# Shaping a minibinder against an N-acetyltransferase

Let us begin with a tryptophan. It sits on a helix of our target, an N-acetyltransferase, and offers a broad nonpolar surface near an exposed strand edge.

Here is the target: MEDFPRWAEAMAHESARFIGGPMAPEASWRGFMTVAGAWALTGVSMFSMIDKATGLWMGRIGPWRPEGWPGNEVGYGVHPEARGKGLAYEAAVAAMDYAFDVLDWPDVIHCIDPANVASQALASRLGSSLIGPTKLPPPYDHVSPDKWGQSREHWRAARRS

And here is the starting binder, 63 residues long: MKAIKKILELMGIKDEEVKEKNAKALEYVLEYAKEKGKIYIYPQLVNDEANKLVREALKEADK

In silico complex, binder last:
Amino acid sequence: MEDFPRWAEAMAHESARFIGGPMAPEASWRGFMTVAGAWALTGVSMFSMIDKATGLWMGRIGPWRPEGWPGNEVGYGVHPEARGKGLAYEAAVAAMDYAFDVLDWPDVIHCIDPANVASQALASRLGSSLIGPTKLPPPYDHVSPDKWGQSREHWRAARRS
Amino acid sequence: MKAIKKILELMGIKDEEVKEKNAKALEYVLEYAKEKGKIYIYPQLVNDEANKLVREALKEADK
Repeated sequence: MEDFPRWAEAMAHESARFIGGPMAPEASWRGFMTVAGAWALTGVSMFSMIDKATGLWMGRIGPWRPEGWPGNEVGYGVHPEARGKGLAYEAAVAAMDYAFDVLDWPDVIHCIDPANVASQALASRLGSSLIGPTKLPPPYDHVSPDKWGQSREHWRAARRS
Repeated sequence: MKAIKKILELMGIKDEEVKEKNAKALEYVLEYAKEKGKIYIYPQLVNDEANKLVREALKEADK
């Protein structure tokens, strides 16, 4: 529960507009519990990230594969204070390595709103490519994200160089 | 780190496959903490005492 205040702050911020926000703390509480519950019930969920310099929670990033999801996602949602510090890229690389090497996923996707330029740039920097439009299960079946992604072999080849 | 055994005990997960996945995640994040990055990553667990032990183990691994 220690991280929920920062989670709620991030989800209430305008920058959350592409991941279901902005939303009040009462609404964002469900997502926080879902991430924690996925660890306890499935062993597959997103990581929290902490800035070593400040000790502050700066976002969530990692595997996300709830029922009905269009693939093996590495997703990310960053606290507005983490922007411009390189933290999201560092965490994303760690999450990609985890998904491919620990979870042994053959491919990874990112579901990204077509207007979310920052997340598209991160996906491109990771070496992921636009695949095409996708559909999310309820209650997100009213949004129209694009699916980005890459294979495990593509990821491993890039890291060998 | 034997901290992982204590953390898993506090969580009380009975399904052996789920417990093993949590163990692998904890092993990964503790190993990652040894690297010269700007962040810790960790699973947000349902048990607050387990989360405290994770944070302590991350700092110890980073030394």

That tryptophan is the target's Trp39. The binder's second helix lies against it, while the binder's strand pairs with target Ser48 and Ile50. All structures and binding effects here are model predictions, not experimental findings. Each trial swaps binder residues in the template, our best design so far, and only an improvement is carried forward.

Trial 1. We swap Tyr40 to Ser in the strand, where the ring touches target Ile50 and Lys52. Predicted affinity is about unchanged. Serine gives up those side-chain contacts but keeps the backbone hydrogen bond to Ile50, which suggests that the pairing matters more than the ring.

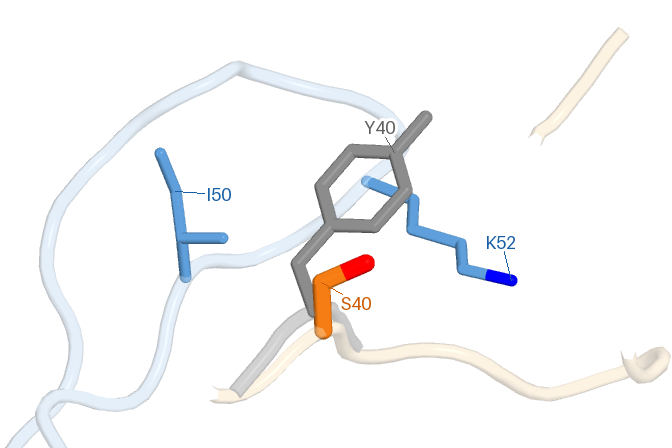
Tyr40 to Ser, with the old side chain gray, the new one orange, and target Ile50 and Lys52 blue. Each close-up shows one of several predicted models, with close polar atoms joined by dashes; the text counts only contacts that most of the models share.

Trial 2. In the second helix we swap Lys21 to Tyr and Val29 to Phe, which touch target Gly43 and Phe47 respectively. The variant is modelled as roughly equivalent to the template. Both contacts persist, and Tyr21 also reaches target Leu103, with no evident net benefit.

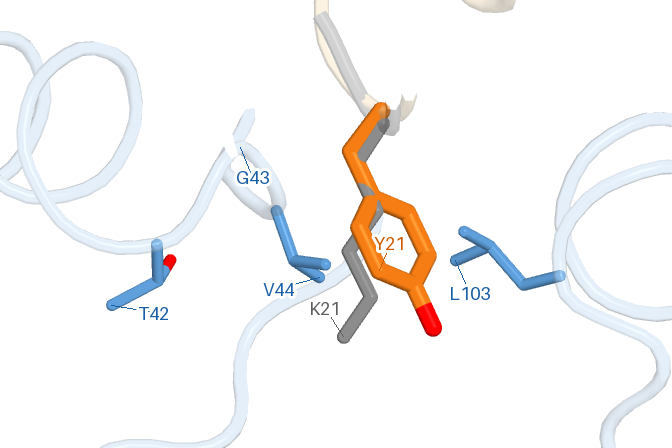
Lys21 to Tyr, near target Gly43 and Leu103.

Trial 3. Next comes Asp62 to Phe, in the third helix, where the aspartate forms a salt bridge with target Lys52. The predicted outcome for binding is a decline. The ring still touches the lysine, but probably cannot make up for the lost charge pairing.

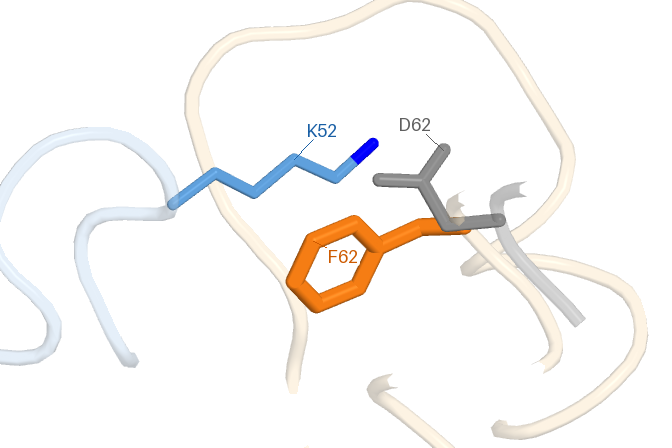
Asp62 to Phe, beside target Lys52.

Trial 4. Now we swap Val29 to Leu alone, opposite target Phe47. For predicted binding, this is strongly detrimental. Leucine still meets Phe47, and the contacts do not explain the drop. Size alone is an unlikely cause, since the larger phenylalanine is tolerated in trial 2.

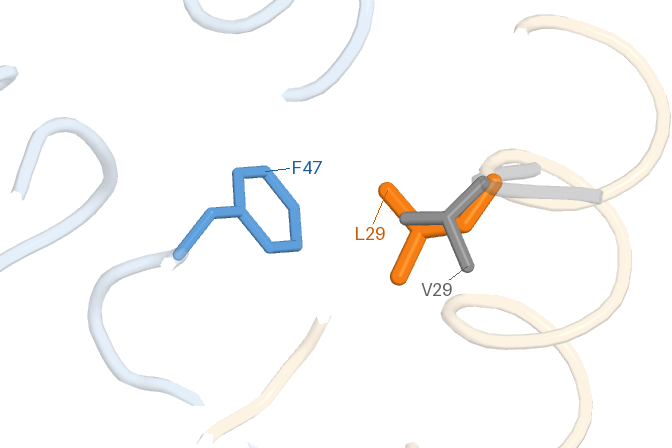
Val29 to Leu, beside target Phe47.

Trial 5. Along the strand we swap Tyr40 to Phe, against target Ile50 and Lys52, and Pro43 to Val, against target Trp39 and Phe47. Predicted affinity is reduced. Both positions keep their partners, but binder Tyr42 loses its hydrogen bond to target Asp3. Since position 40 accepts serine, suspicion falls on losing proline's rigid ring.

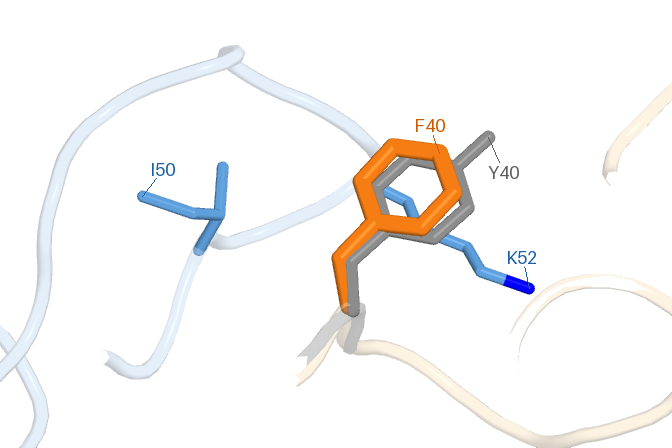
Tyr40 to Phe, with target Ile50 and Lys52.

Trial 6. We swap Ile39 to Arg and Tyr40 to Met. The isoleucine nestles among target Ile50, Leu87, Glu90 and Ala91, and the tyrosine touches Ile50 and Lys52. The variant is modelled as a compromised binder. Arg39 touches target Met49 and Leu87 but loses the backbone hydrogen bond to Glu90, while Met40 keeps the strand pairing. A charge probably suits this largely nonpolar pocket poorly.

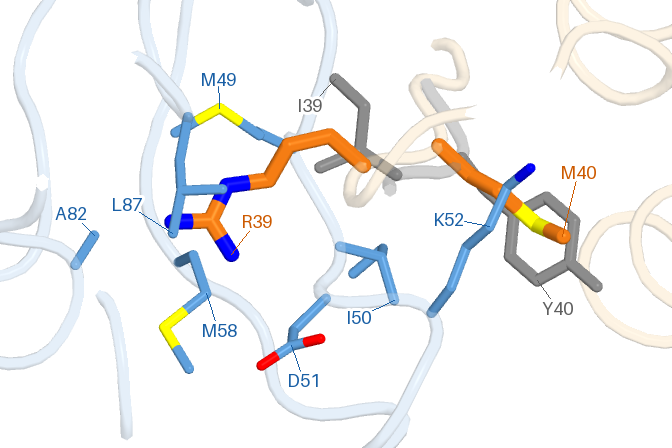
Ile39 to Arg and Tyr40 to Met, among target Met49, Ile50, Lys52 and Leu87.

Trial 7. Two loops change: Lys38 to Leu and Val46 to Pro. The lysine contacts target Lys52, Lys85, Leu87 and Glu90, and the valine rests on target Ala36 and Ala40. The computed outcome is essentially no change in binding. Of these contacts only the hydrogen bond to the Lys85 backbone goes, so it appears dispensable.

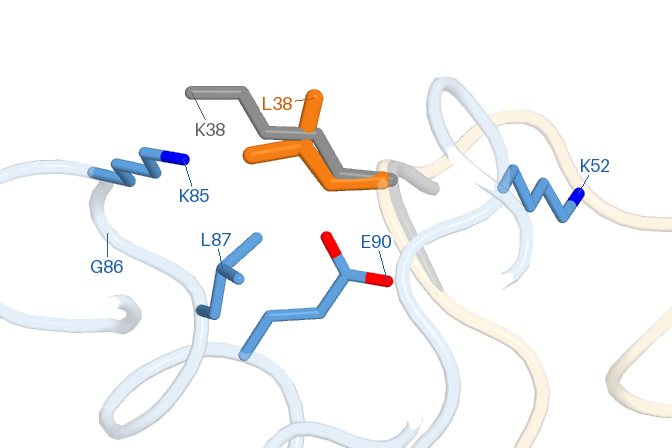
Lys38 to Leu, with target Lys52, Lys85, Leu87 and Glu90.

Trial 8. We return to that lysine, with its bond to target Lys85, and swap Lys38 to Gln. For predicted binding, this is about neutral. Glutamine trades that bond for one to target Glu90. Its backbone bonds survive, as they do with leucine, and may be what counts here.

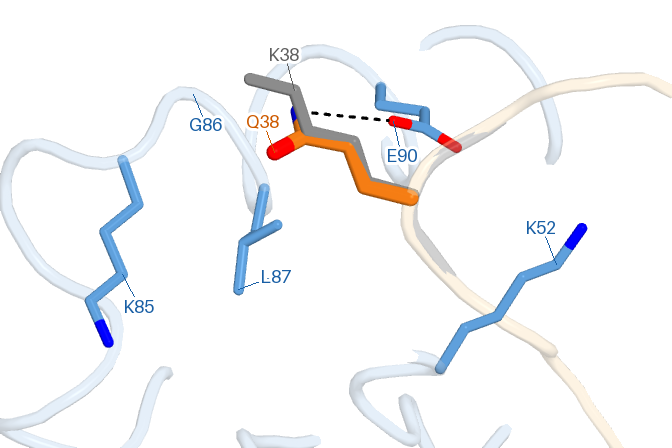
Lys38 to Gln, near target Lys85 and Glu90.

Trial 9. Next door we swap Gly37 to Pro, where the glycine backbone hydrogen-bonds to target Lys52. Predicted affinity is improved, and this becomes the template. Proline leans against target Glu90, and Lys52 now bonds to the backbones of binder Ala33 and Lys36. Proline plausibly stiffens the loop leading into the strand.

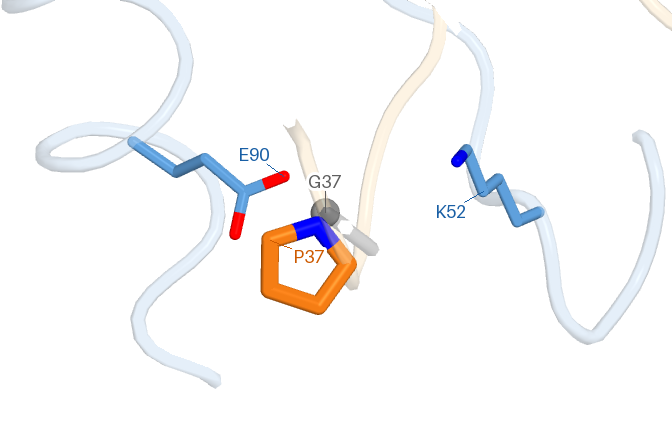
Gly37 to Pro, with target Lys52 and Glu90.

Trial 10. We swap Tyr28 to Phe and Gln44 to Tyr. From the second helix, Tyr28 bonds to the backbone of target Ala94 and touches Tyr98 and Val102. Just past the strand, Gln44 meets target Trp7 and Val35 and bonds to the backbones of Phe32 and Met46. The variant is modelled as a weaker binder. Phe28 adds target Asp97 and Tyr44 reaches toward target Trp57 and Arg60, but the added contact apparently fails to repay the hydrogen bonds lost at both positions.

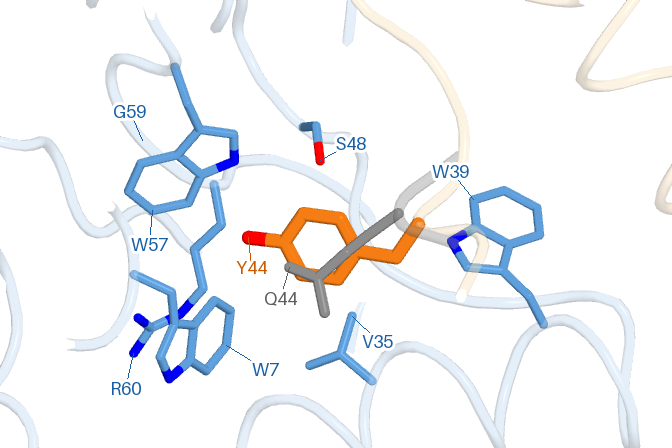
Gln44 to Tyr, among target Trp7, Val35, Trp57 and Arg60.

Trial 11. We pair Tyr28 to Phe with Asp62 to Ile, changing the partners of target Ala94 and Lys52. The predicted outcome for binding is a steep decline. Both new residues stay in contact, but the hydrogen bond and salt bridge are gone. The missing charge is a likely contributor, as in trial 3.

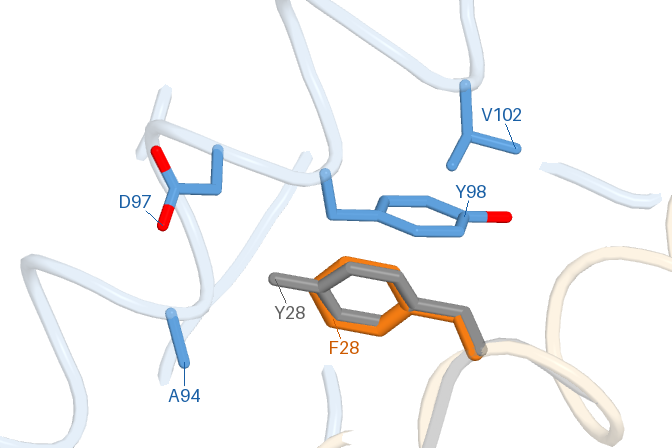
Tyr28 to Phe, with target Ala94, Asp97, Tyr98 and Val102.

Trial 12. We swap Val18 to Tyr, where the second helix touches target Leu41 and Thr42, and Pro43 to Ile, against target Trp39 and Phe47. For predicted binding, the pair is highly detrimental. Tyr18 keeps its neighbors, while Ile43 loses Phe47. This again hints that proline fits best, though the bulky tyrosine may share the blame.

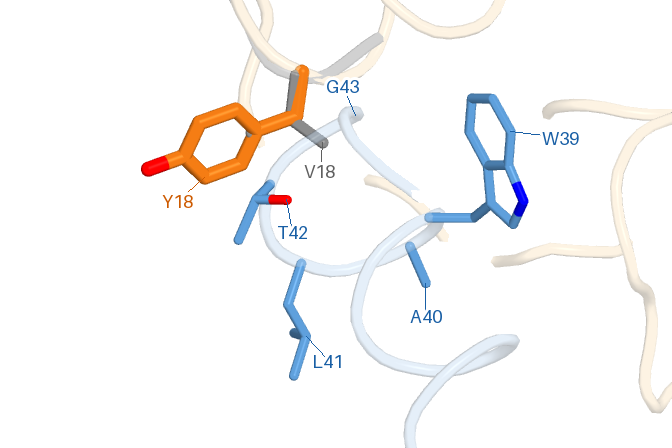
Val18 to Tyr, near target Leu41 and Thr42.

Trial 13. We combine Tyr28 to Phe, at target Ala94, with Val46 to Pro. In this template the valine touches target Met1, Phe32 and Met33 and shares a backbone hydrogen bond with Met1. Predicted affinity is reduced. Phe28 again lacks its hydrogen bond, and Pro46 shifts to target Ala36 and Ala40. Proline may cost more here than in trial 7 because there is now a backbone bond to lose.

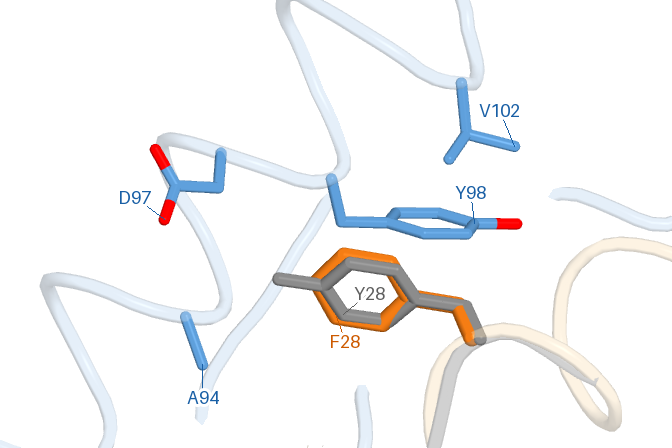
Tyr28 to Phe, near target Ala94 and Tyr98.

Trial 14. We swap Gln44 to Arg alone, at the position bonded to the backbones of target Phe32 and Met46. The variant is modelled as a severely compromised binder. Arginine gains a salt bridge to target Asp3 but loses both bonds, along with the Trp7 and Val35 contacts. The site seems to prefer a smaller, neutral amide.

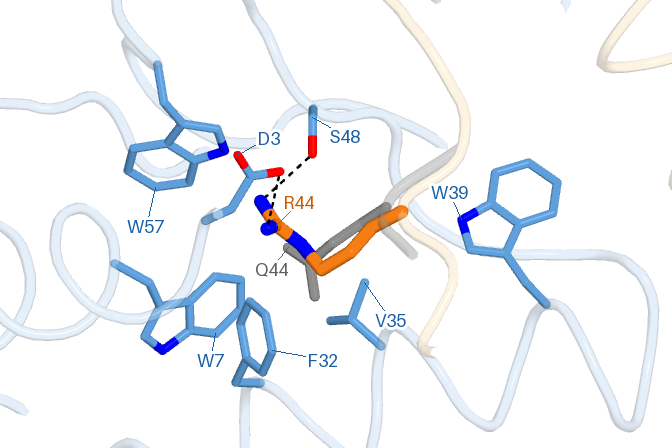
Gln44 to Arg, among target Asp3, Trp7, Phe32 and Val35.

Trial 15. In the loops we swap Ile13 to Leu, which touches target Ala40, and Asn47 to Gly, which only grazes target Met1. The computed outcome is a decline in binding. Leucine keeps Ala40, glycine makes no lasting contact, and target Lys52 changes backbone partners. Added flexibility could be responsible, but the contacts give no clear answer.

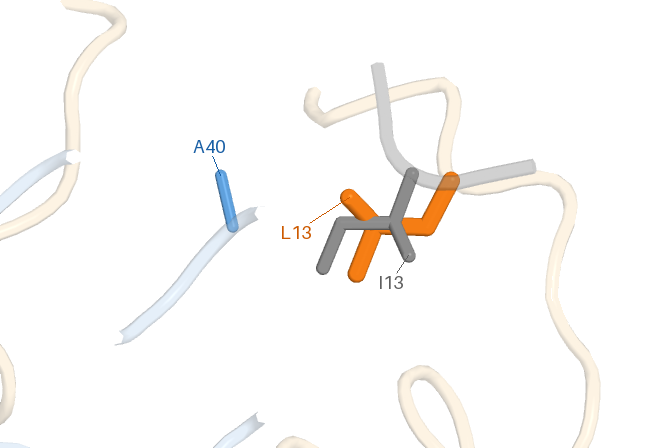
Ile13 to Leu, beside target Ala40.

Trial 16. We swap Tyr28 to Phe, at target Ala94, and Lys36 to Ser. This loop lysine touches target Glu90 and Ala94, and its backbone bonds to target Lys52. For predicted binding, the pair is beneficial, and both swaps are kept. Ser36 leaves Ala94 but holds its other contacts. Phe28 adds target Asp97, and binder Tyr32 now meets Ala94 and hydrogen-bonds to Asp97. The smaller serine may make room for Tyr32, although neither swap is tested alone.

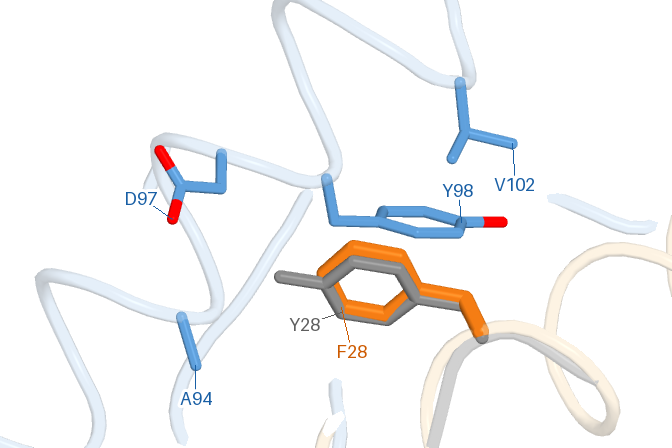
Tyr28 to Phe, among target Ala94, Asp97, Tyr98 and Val102.

The best design therefore carries Tyr28 to Phe, Lys36 to Ser and Gly37 to Pro. It is predicted to bind far better than the start, and its interface is modelled with confidence.

Here is its sequence: MKAIKKILELMGIKDEEVKEKNAKALEFVLEYAKESPKIYIYPQLVNDEANKLVREALKEADK

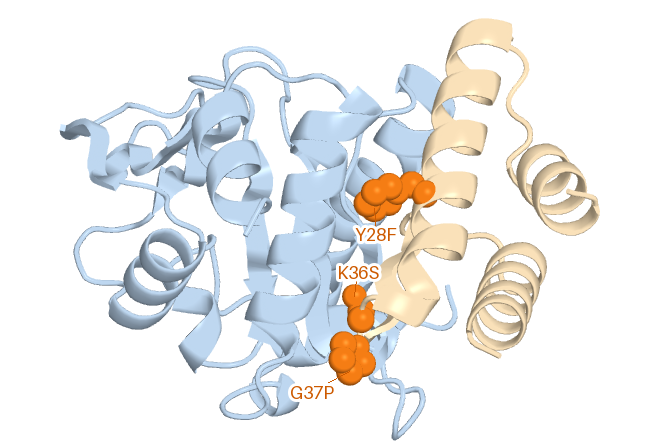
The final complex, with the target pale blue, the binder pale orange, and the changed side chains as orange spheres.

So what does this target want? The predictions favor a binder strand paired with target Ser48 and Ile50, with nonpolar Ile39 toward one end and Pro43 at the other, against target Trp39 and Phe47. They favor glutamine at binder position 44 and a negative charge at 62, facing target Lys52. They also favor aromatic rings at binder positions 28 and 32, over target Ala94 and Asp97, followed by a loop with a small serine at 36 and a rigid proline at 37.

Binder positions 38 and 40 appear to tolerate other side chains while their backbone bonds hold. The predictions argue against leucine at 29, a nonpolar residue at 62 and arginine at 44, and, less firmly, against a charge at 39 or replacing Pro43.